Reading a nanobody interface with a bacterial Fe-S oxidoreductase

The target is a bacterial Fe-S oxidoreductase, or possibly one domain of it, and the binder is a 115-residue nanobody. All structures and binding outcomes here come from computed models, not measurements.

Target sequence: MGKTEIHFPGLDQLFEVYADLERQVAELKRGAGIECLRRCTFCCATSKFVEASIFEMLPLSLHFWEEGRGQETLEKLEGIHPDAPCILLNPNVPDELSGGCSYYRFRPLVCRLFGFSATVDTNGKPSIALCAPLKELDSGVSERVNKKIRKDLSFPLMTDFSRKVAMIHPPLGEEKYPINIALWEALELVRQKIHFSKTGRRKT

Starting nanobody: QVQLVESGGGLVQAGGSLRLSCAASGFPVSTRSMAWYRQAPGKEREWVAAILFYTGSTKYADSVKGRFTISRDNAKNTVYLQMNSLKPEDTAVYYCYVLGRNGYWGQGTQVTVSA

Predicted structure:
């Protein structure tokens, strides 16, 4: 694995944040009696409005370079229209993966929280933002979930998790970009690190 | 408030050169990845070049590689597109764009390359 010599500080912490997020999402789903529809592709299909930091895209970028696909992926990303769907979306992906994501285990925060995110207003009142498929299946689901999270059901906040990621690596973790752009920057960053690692003389 | 103002367009004969400027305000250009797009009459807007903020890496569409150079001057908070060896097919409105979550388009500057 040619990329095992290249690493970035904080990636273990990032996966700890992901594990905590997945745990909180699971608790919310269980407590609210909601589940994603089987084989739903909605999250991936709307990914052009889904954002991630460059830091969140580093694990996938390392994986691409490790597989020898880094350059190929960079070329596919060249000229990304701002509205382009996520390049990882593949409508023909086997249904064993949720949605059409070819690299599901490397999903950034937003892809893990989509459809189960809550916001908190200035008075501290939470409101759930369920995805459209869940709301179409059960028109009263948002109000029932809101009653529970306003009483005593735990819920994850995207802003809390975004802050946790930013604290791990502020320069790369604070700003959010459309997912294809974040991936593009992350791939180039890994490419540069490979170059400097081979020369061993100049670090930036 | 974010604002992008392009300038430097005009009429030039084939083989000539122009330099486009994109003066940014409301954010430091060193903190955002920037791109140039262009739109010819009757065509969709297409990407031309990008400069990535963290790495400084530059990327170009195949149709302009070797002829165009994107750069930035952080002190002037400005992004440039140096266009050399211009061809009639480079005729378009050129737009500066801030890549990212709150992306912004400039108003565009016309480049016309006569045969």
């Amino acid at each position: 694995m040619g990329k095992t010599e290249i690493h970035f500080p904080g990636l273990d912490q990032l996966f700890e944040v992901y594990a905590d997020l997945e745990r909180q999402v699971a608790e919310l789903k269980r407590g609210a009696g909601i589940e994603c529809l089987r084989r739903c592709t909605f999250c991936c299909a709307t990914s052009k409005f889904v954002e991630a930091s460059i830091f969140e895209m580093l694990p996938l970028s390392l994986h691409f370079w490790e597989e020898g696909r880094g350059q190929e992926t960079l070329e596919k990303l060249e000229g990304i229209h701002p509205d382009a769907p996520c390049i990882l979306l593949n409508p023909n992906v086997p249904d064993e993966l949720s949605g059409g994501c070819s690299y599901y285990r490397f999903r950034p925060l937003v892809c893990r929280l989509f459809g189960f995110s809550a916001t908190v207003d200035t008075n501290g009142k939470p409101s759930i933002a369920l995805c459209a498929p869940l709301k179409e299946l059960d028109s009263g689901v948002s109000e029932r979930v809101n009653k529970k999270i306003r009483k005593d059901l735990s819920f994850p906040l995207m802003t809390d998790f975004s802050r946790k990621v930013a604290m791990i690596h502020p320069p790369l973790g604070e700003e959010k970009y459309p997912i294809n752009i974040a991936l593009w920057e992350a791939l180039e960053l890994v490419r540069q690190k490979i170059h400097f690692s081979k020369t061993g003389r100049r670090k930036t | 408030q974010v604002q992008l103002v392009e300038s430097g367009g005009g009429l030039v004969q084939a083989g000539g050169s122009l330099r486009l400027s994109c003066a940014a305000s409301g954010f430091p250009v060193s903190t955002r990845s920037m791109a140039w797009y262009r739109q010819a009459p009757g065509k969709e807007r297409e990407w031309v070049a990008a400069i990535l903020f963290y790495t400084g890496s530059t990327k170009y569409a195949d149709s302009v590689k070797g002829r165009f150079t994107i750069s930035r001057d952080n002190a002037k908070n400005t992004v440039y597109l140096q266009m050399n060896s211009l061809k009639p097919e480079d005729t378009a409105v050129y737009y500066c764009y801030v890549l990212g979550r709150n992306g912004y388009w400039g108003q565009g500057t016309q480049v016309t390359v006569s045969a």

Numbering runs sequentially along each chain, not by an antibody scheme. The starting design leans mainly on its CDR2 loop: Leu52, Tyr54, Thr55, Ser57 and Lys59 lie along the target helix bearing Trp184, Glu185, Glu188 and Leu189, while Phe53 reaches target Ile54 and Tyr177. The nanobody's framework contributes Trp47, and its CDR3 adds Leu99 and Arg101.

Each mutant is built on and compared with the baseline, the best design so far. Mutated residues always belong to the nanobody, and the partners they touch belong to the target.

1. Y54R/R101F replaces Tyr54, which rests on Leu172 and Leu189, and Arg101, which touches Lys176 and shares a backbone hydrogen bond with it. Were the binder to take on both, the predicted result would be a large loss of binding. The mutant cannot be placed reliably. Arginine may suit the leucines poorly, but either mutation could be responsible.

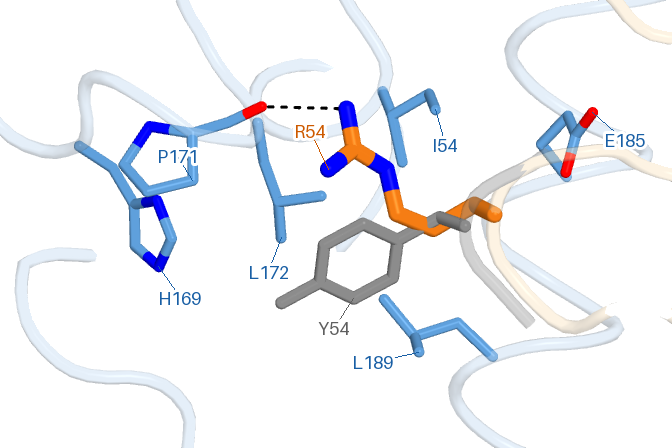
Y54R near target Leu172 and Leu189, with the old side chain gray, the new one orange and target residues blue. Throughout, dashed lines are the polar contacts of just the one model drawn; some don't hold up in repeat predictions, and the text doesn't count them.

2. F53I/S57Y changes Phe53, lying against Ile54 and Tyr177, and Ser57, beside Glu188. Predicted binding goes down sharply, and the docking becomes uncertain. Isoleucine may miss the ring's contacts, or tyrosine may crowd the helix.

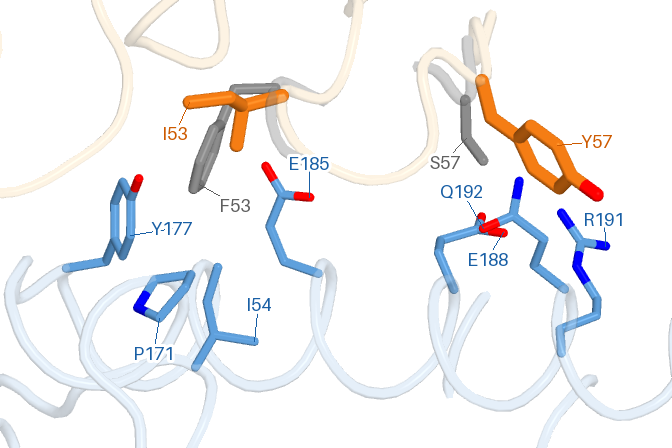
F53I/S57Y with target Ile54, Tyr177 and Glu188.

3. T55K alters the threonine nestled against Glu188, Leu189 and Gln192. After this mutation, the binder is expected to show a large loss in affinity relative to the baseline. No dependable pose emerges. Despite the nearby glutamate, the site probably suits a compact side chain better than a long, positive one.

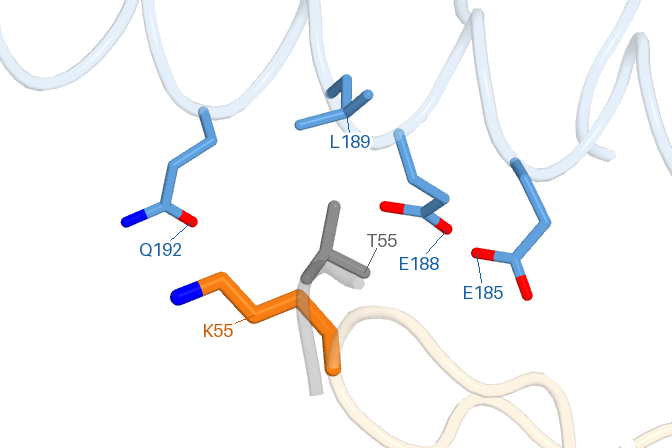
T55K beside target Glu188, Leu189 and Gln192.

4. F53Y adds a hydroxyl to the ring touching Ile54 and Tyr177. Think of it as a predicted downgrade to binding. The new contacts are uncertain, but the hydroxyl may lack room or a hydrogen-bond partner to repay its burial.

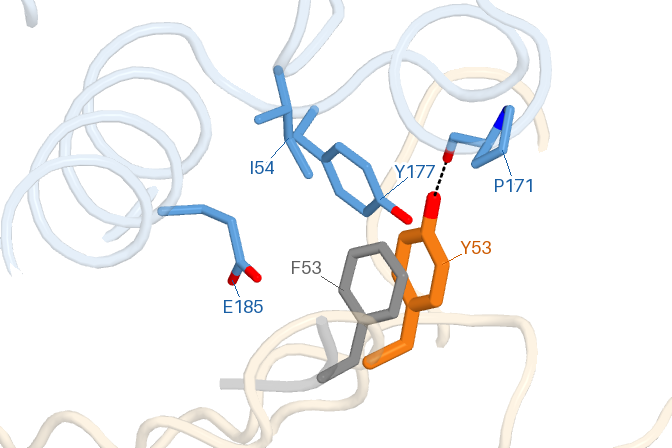
F53Y near target Ile54 and Tyr177.

5. T31K/S33V changes CDR1, where Thr31 only grazes Tyr177 and Ser33 scarcely reaches Glu185. The model estimates that the pair boosts binding, and it becomes the baseline. Lys31 stays peripheral, Val33 meets Tyr177, and binder Lys59 gains a hydrogen bond to the backbone of target Ile80. Valine's added nonpolar surface may help, though this mutant cannot separate the two mutations.

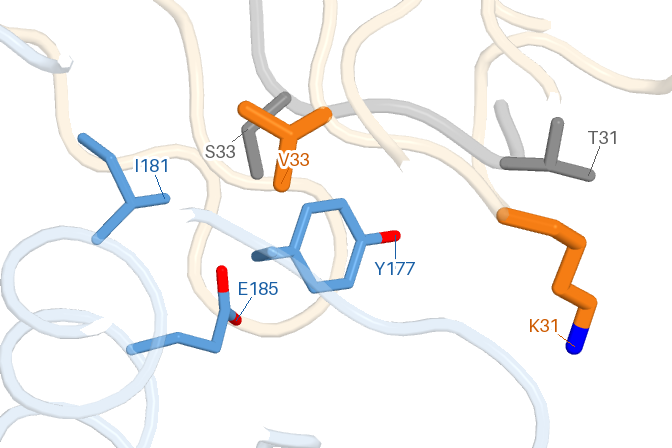
T31K/S33V with target Tyr177, Ile181 and Glu185.

6. F53R/G100N replaces Phe53, now against Ile54, Tyr177 and Glu185, and Gly100, which skims Glu175, Lys176 and Tyr177. When it comes to this pair, modelled binding gets worse. Arg53 hydrogen-bonds to Tyr177 and Asn100 to Glu175, but the phenyl ring's packing is gone and binder Tyr54 leaves target Leu189. The new polar bonds apparently fail to repay the lost hydrophobic contact.

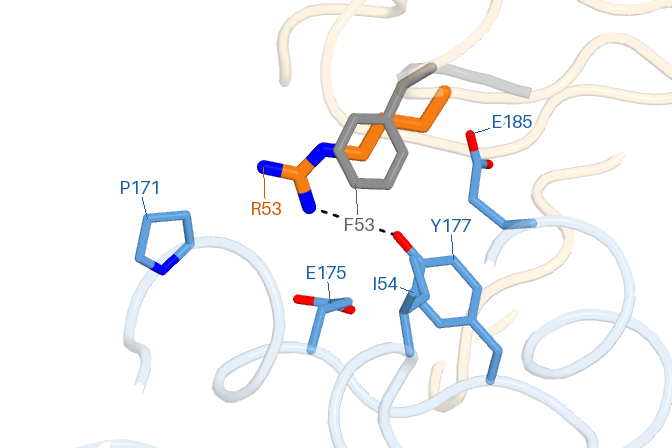
F53R among target Ile54, Tyr177 and Glu185.

7. K59Y replaces a lysine that lies on Ile181 and Trp184 and hydrogen-bonds to the backbones of Leu77 and Ile80. Were the binder to adopt it, the computed result would be a large improvement, so it joins the baseline. Tyr59 contacts Glu78 and Trp184 and hydrogen-bonds to Glu188. The nanobody shifts, bringing its Tyr37 to the backbone of target Ile80, its Trp47 to Glu78 and its Ala50 to Trp184. A rigid ring with a polar tip seems to suit this mixed surface and seat the framework better.

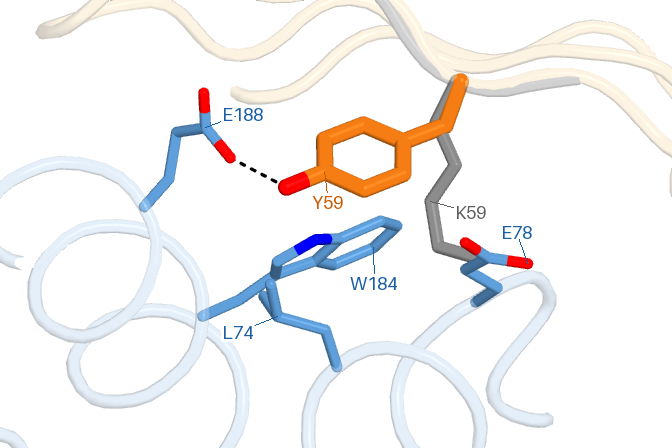
K59Y near target Glu78, Trp184 and Glu188, with the old binder laid onto the new pose.

8. Y54V removes the ring spanning target Ile54, Leu172 and Leu189. Predicted binding goes down steeply. Val54 keeps a backbone hydrogen bond to Glu185 and touches Glu188 and Leu189, but misses Ile54 and Leu172. The pose shifts, and binder Tyr37 loses its bond to target Ile80. Valine is probably too short to bridge this hydrophobic patch.

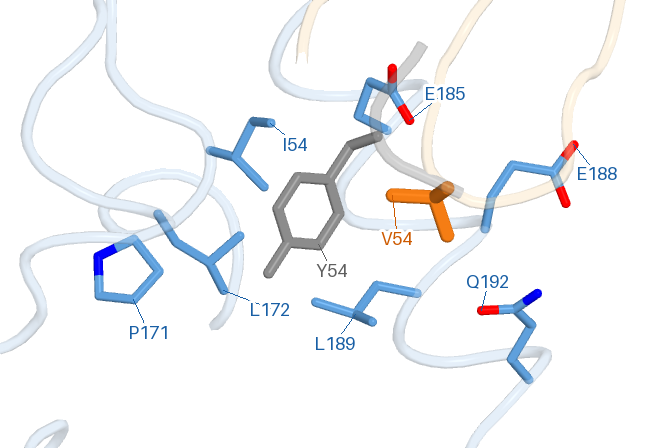
Y54V with target Ile54, Leu172 and Leu189.

9. L99W/R101G changes Leu99, on Ile181, and Arg101, which now touches Phe49 and forms a salt bridge with Glu51. After both mutations, expected affinity is about level with the baseline, which is retained. Trp99 also reaches Ile80, His81 and Pro82, while Gly101 bonds to Glu51 through its backbone. Broader packing may offset the lost salt bridge.

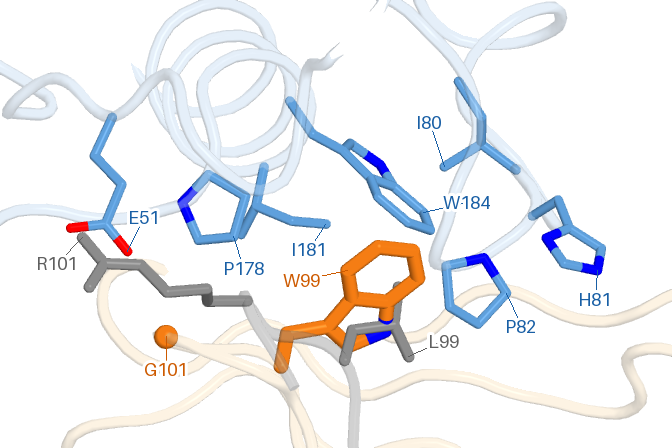
L99W/R101G with target Glu51, Pro82 and Ile181.

10. Y59W/R101E alters Tyr59, the partner of Glu78, Trp184 and Glu188, and reverses the charge facing Glu51. Think of this as a major downgrade to predicted binding. No trustworthy placement is found. Glu101 could repel Glu51, and tryptophan may not reproduce tyrosine's fit.

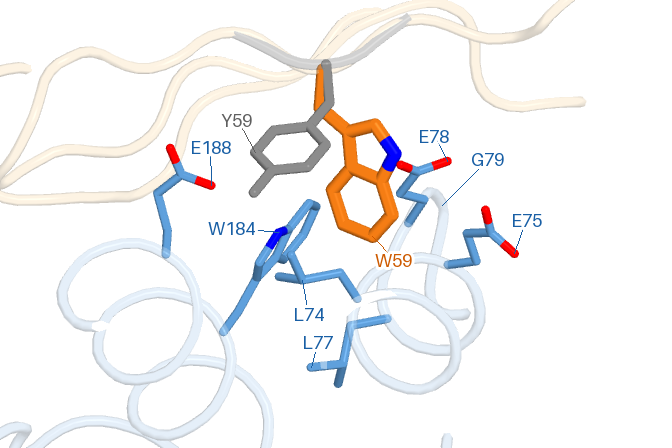
Y59W near target Glu78, Trp184 and Glu188, with the mutant laid onto the earlier pose.

11. L52P/Y59F replaces Leu52, seated against Trp184, Glu185 and Glu188, and takes the hydroxyl from Tyr59, which bonds to Glu188. The model estimates greatly diminished binding and leaves the pose unresolved. Proline may distort CDR2, and the missing hydroxyl could add to the cost.

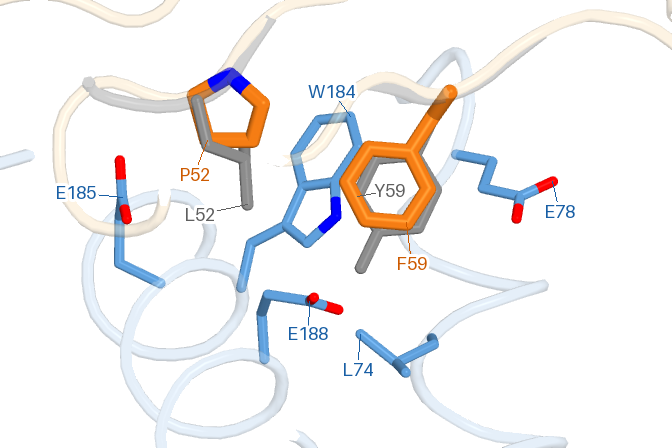
L52P/Y59F on the earlier pose, beside target Trp184, Glu185 and Glu188.

12. Y54N/G100Y changes Tyr54, on the patch of Ile54, Leu172 and Leu189, and Gly100, which just brushes Pro178. Here, modelled binding gets much worse, with no clear docking. Asparagine is probably too short and polar for the patch, and tyrosine may not fit where glycine sits.

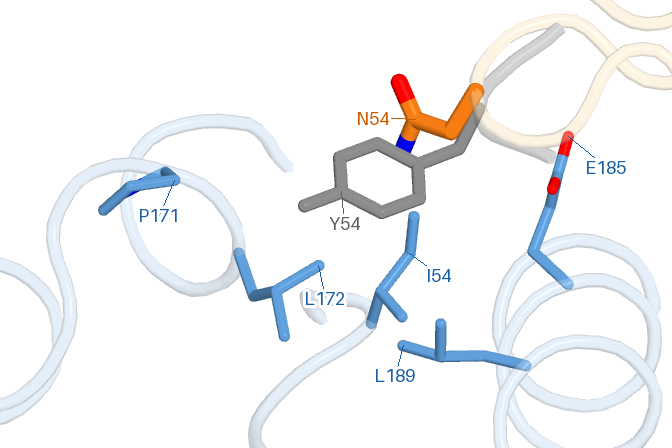
Y54N on the earlier pose, near target Ile54, Leu172 and Leu189.

13. R32K/L99F replaces Arg32, at the fringe of Glu175 and Tyr177, and Leu99, on Ile181. Were the binder to take on both, the predicted result would be better binding, and they enter the baseline. Lys32 has no consistent partner, Phe99 stays on Ile181, and binder Tyr37 and Trp105 gain contact with target Pro82. The ring may help settle this edge, but neither mutation is tested alone, and the same Pro82 contacts appear in mutant 9 without a net gain.

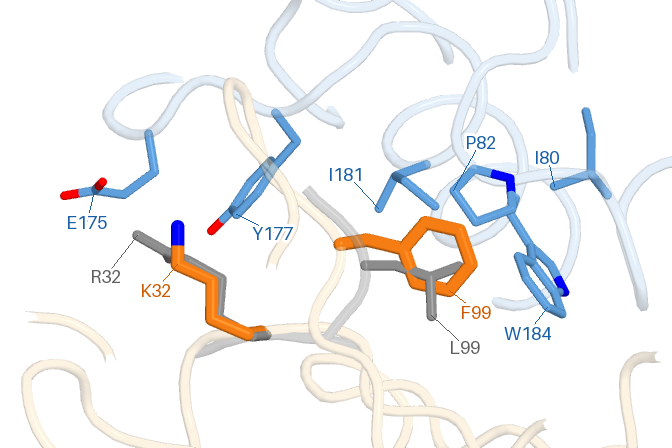
R32K/L99F with target Pro82, Glu175, Tyr177 and Ile181.

14. L52F/S57D enlarges Leu52, against Trp184, Glu185 and Glu188, and replaces Ser57, now hydrogen-bonded to Glu188 and Gln192. Computed binding goes down heavily, and the contacts cannot be read reliably. Crowding at 52 and repulsion between Asp57 and Glu188 are both plausible.

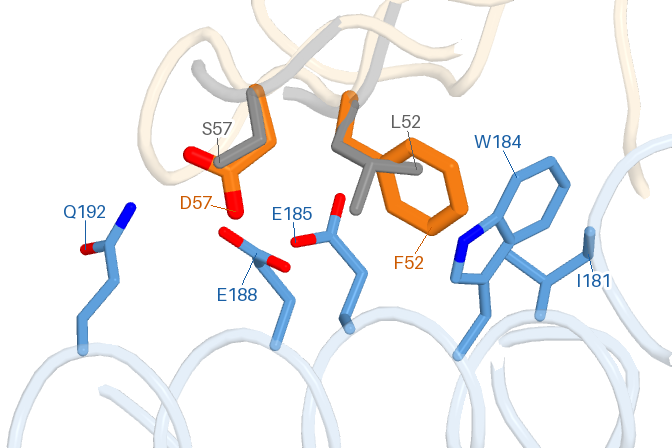
L52F/S57D on the earlier pose, with target Trp184, Glu188 and Gln192.

15. L52E/F99I changes the same leucine, along with Phe99 on Ile181. After these mutations, the binder is expected to show far less affinity than the baseline. Its position is uncertain. Glu52 would put negative charge beside Glu185 and Glu188, a likely penalty, and losing the ring at 99 may contribute.

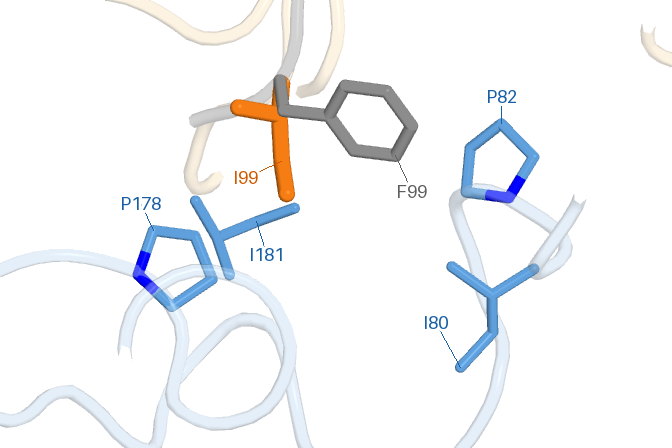
F99I on the earlier pose, near target Pro82 and Ile181.

16. F53I/Y59N replaces Phe53, on Ile54, Tyr177 and Glu185, and Tyr59, on Glu78, Trp184 and Glu188. Think of the pair as a severe predicted downgrade. Ile53 retains only Glu185. Asn59 still touches Glu78 and Trp184 but hydrogen-bonds to the Gly79 backbone instead of Glu188. Both replacements seem to lack the reach of the rings.

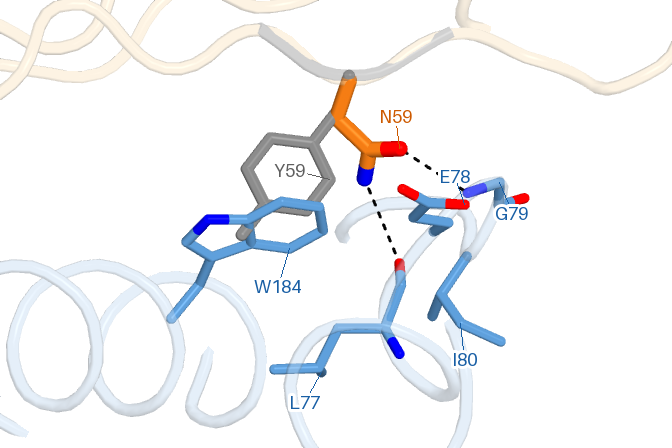
Y59N near target Glu78, Gly79 and Trp184, with the old binder laid onto the new pose.

17. V33S returns Val33, now resting on Ile181, to serine. The model estimates that this diminishes binding. Ser33 hydrogen-bonds to Glu185 but leaves Ile181, while binder Tyr37 loses its bond to target Ile80 and binder Trp105 leaves Pro82. This reversal isolates valine's contribution and suggests that nonpolar packing is worth more here than a hydrogen bond.

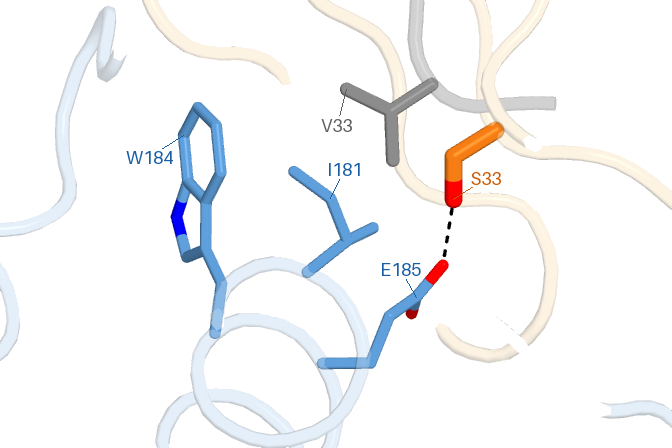
V33S beside target Ile181 and Glu185.

18. L52R/F99W changes Leu52, on Trp184, Glu185 and Glu188, and Phe99, on Ile181. When it comes to this mutant, predicted binding gets far worse, and no convincing pose appears. Tryptophan at 99 is tolerated in mutant 9, so suspicion falls on Arg52, perhaps too long for its site despite the neighbouring acids.

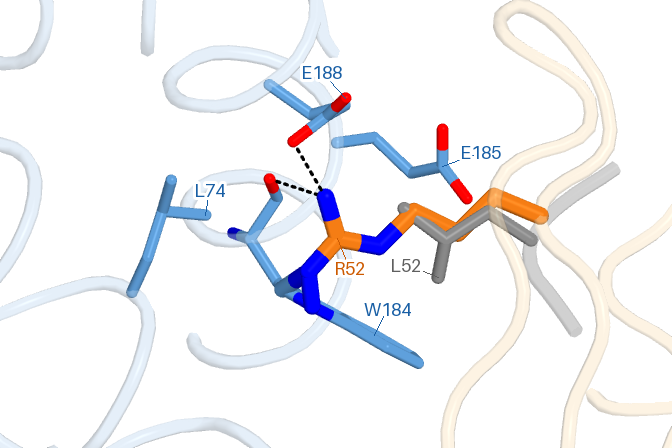
L52R near target Trp184, Glu185 and Glu188.

The best design overall is mutant 13, carrying T31K/R32K/S33V/K59Y/L99F. It is predicted to bind far better than the start, and its interface is modelled with confidence.

Final nanobody: QVQLVESGGGLVQAGGSLRLSCAASGFPVSKKVMAWYRQAPGKEREWVAAILFYTGSTYYADSVKGRFTISRDNAKNTVYLQMNSLKPEDTAVYYCYVFGRNGYWGQGTQVTVSA

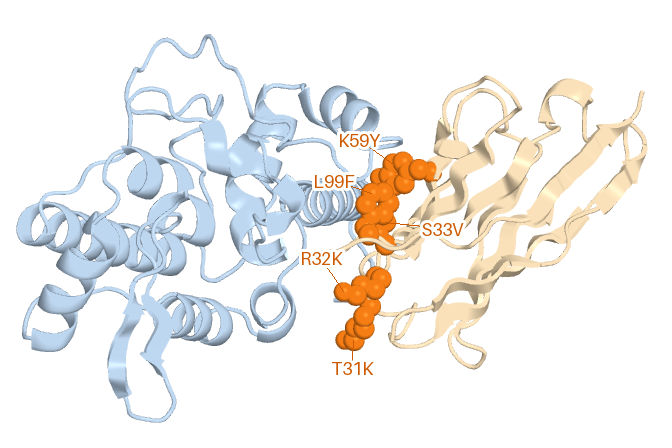
The final complex, with the target pale blue, the binder pale orange and side chains that differ from the start as orange spheres.

For this target, the predictions favor a CDR2 fitted closely to the helix running from Ile181 to Gln192. On the binder, that means Phe53 and Tyr54 reaching the hydrophobic patch beside the helix, and Tyr59 lying against target Trp184 while bonding to Glu188. They also favor compact Thr55 and nonpolar Val33. Paired mutations give less direct support for leucine at 52, a small neutral hydrogen-bonding residue at 57, an aromatic ring at 99 over target Ile181, and arginine at 101 facing target Glu51.

The predictions disfavor shortening the side chains at 53, 54 and 59, adding even a hydroxyl at 53, and introducing bulk or charge at 52, 55 or 57. Although the helix carries glutamates, none of the mutants adding positive charge to CDR2 improves modelled binding, so shape and packing appear to be the better guides here.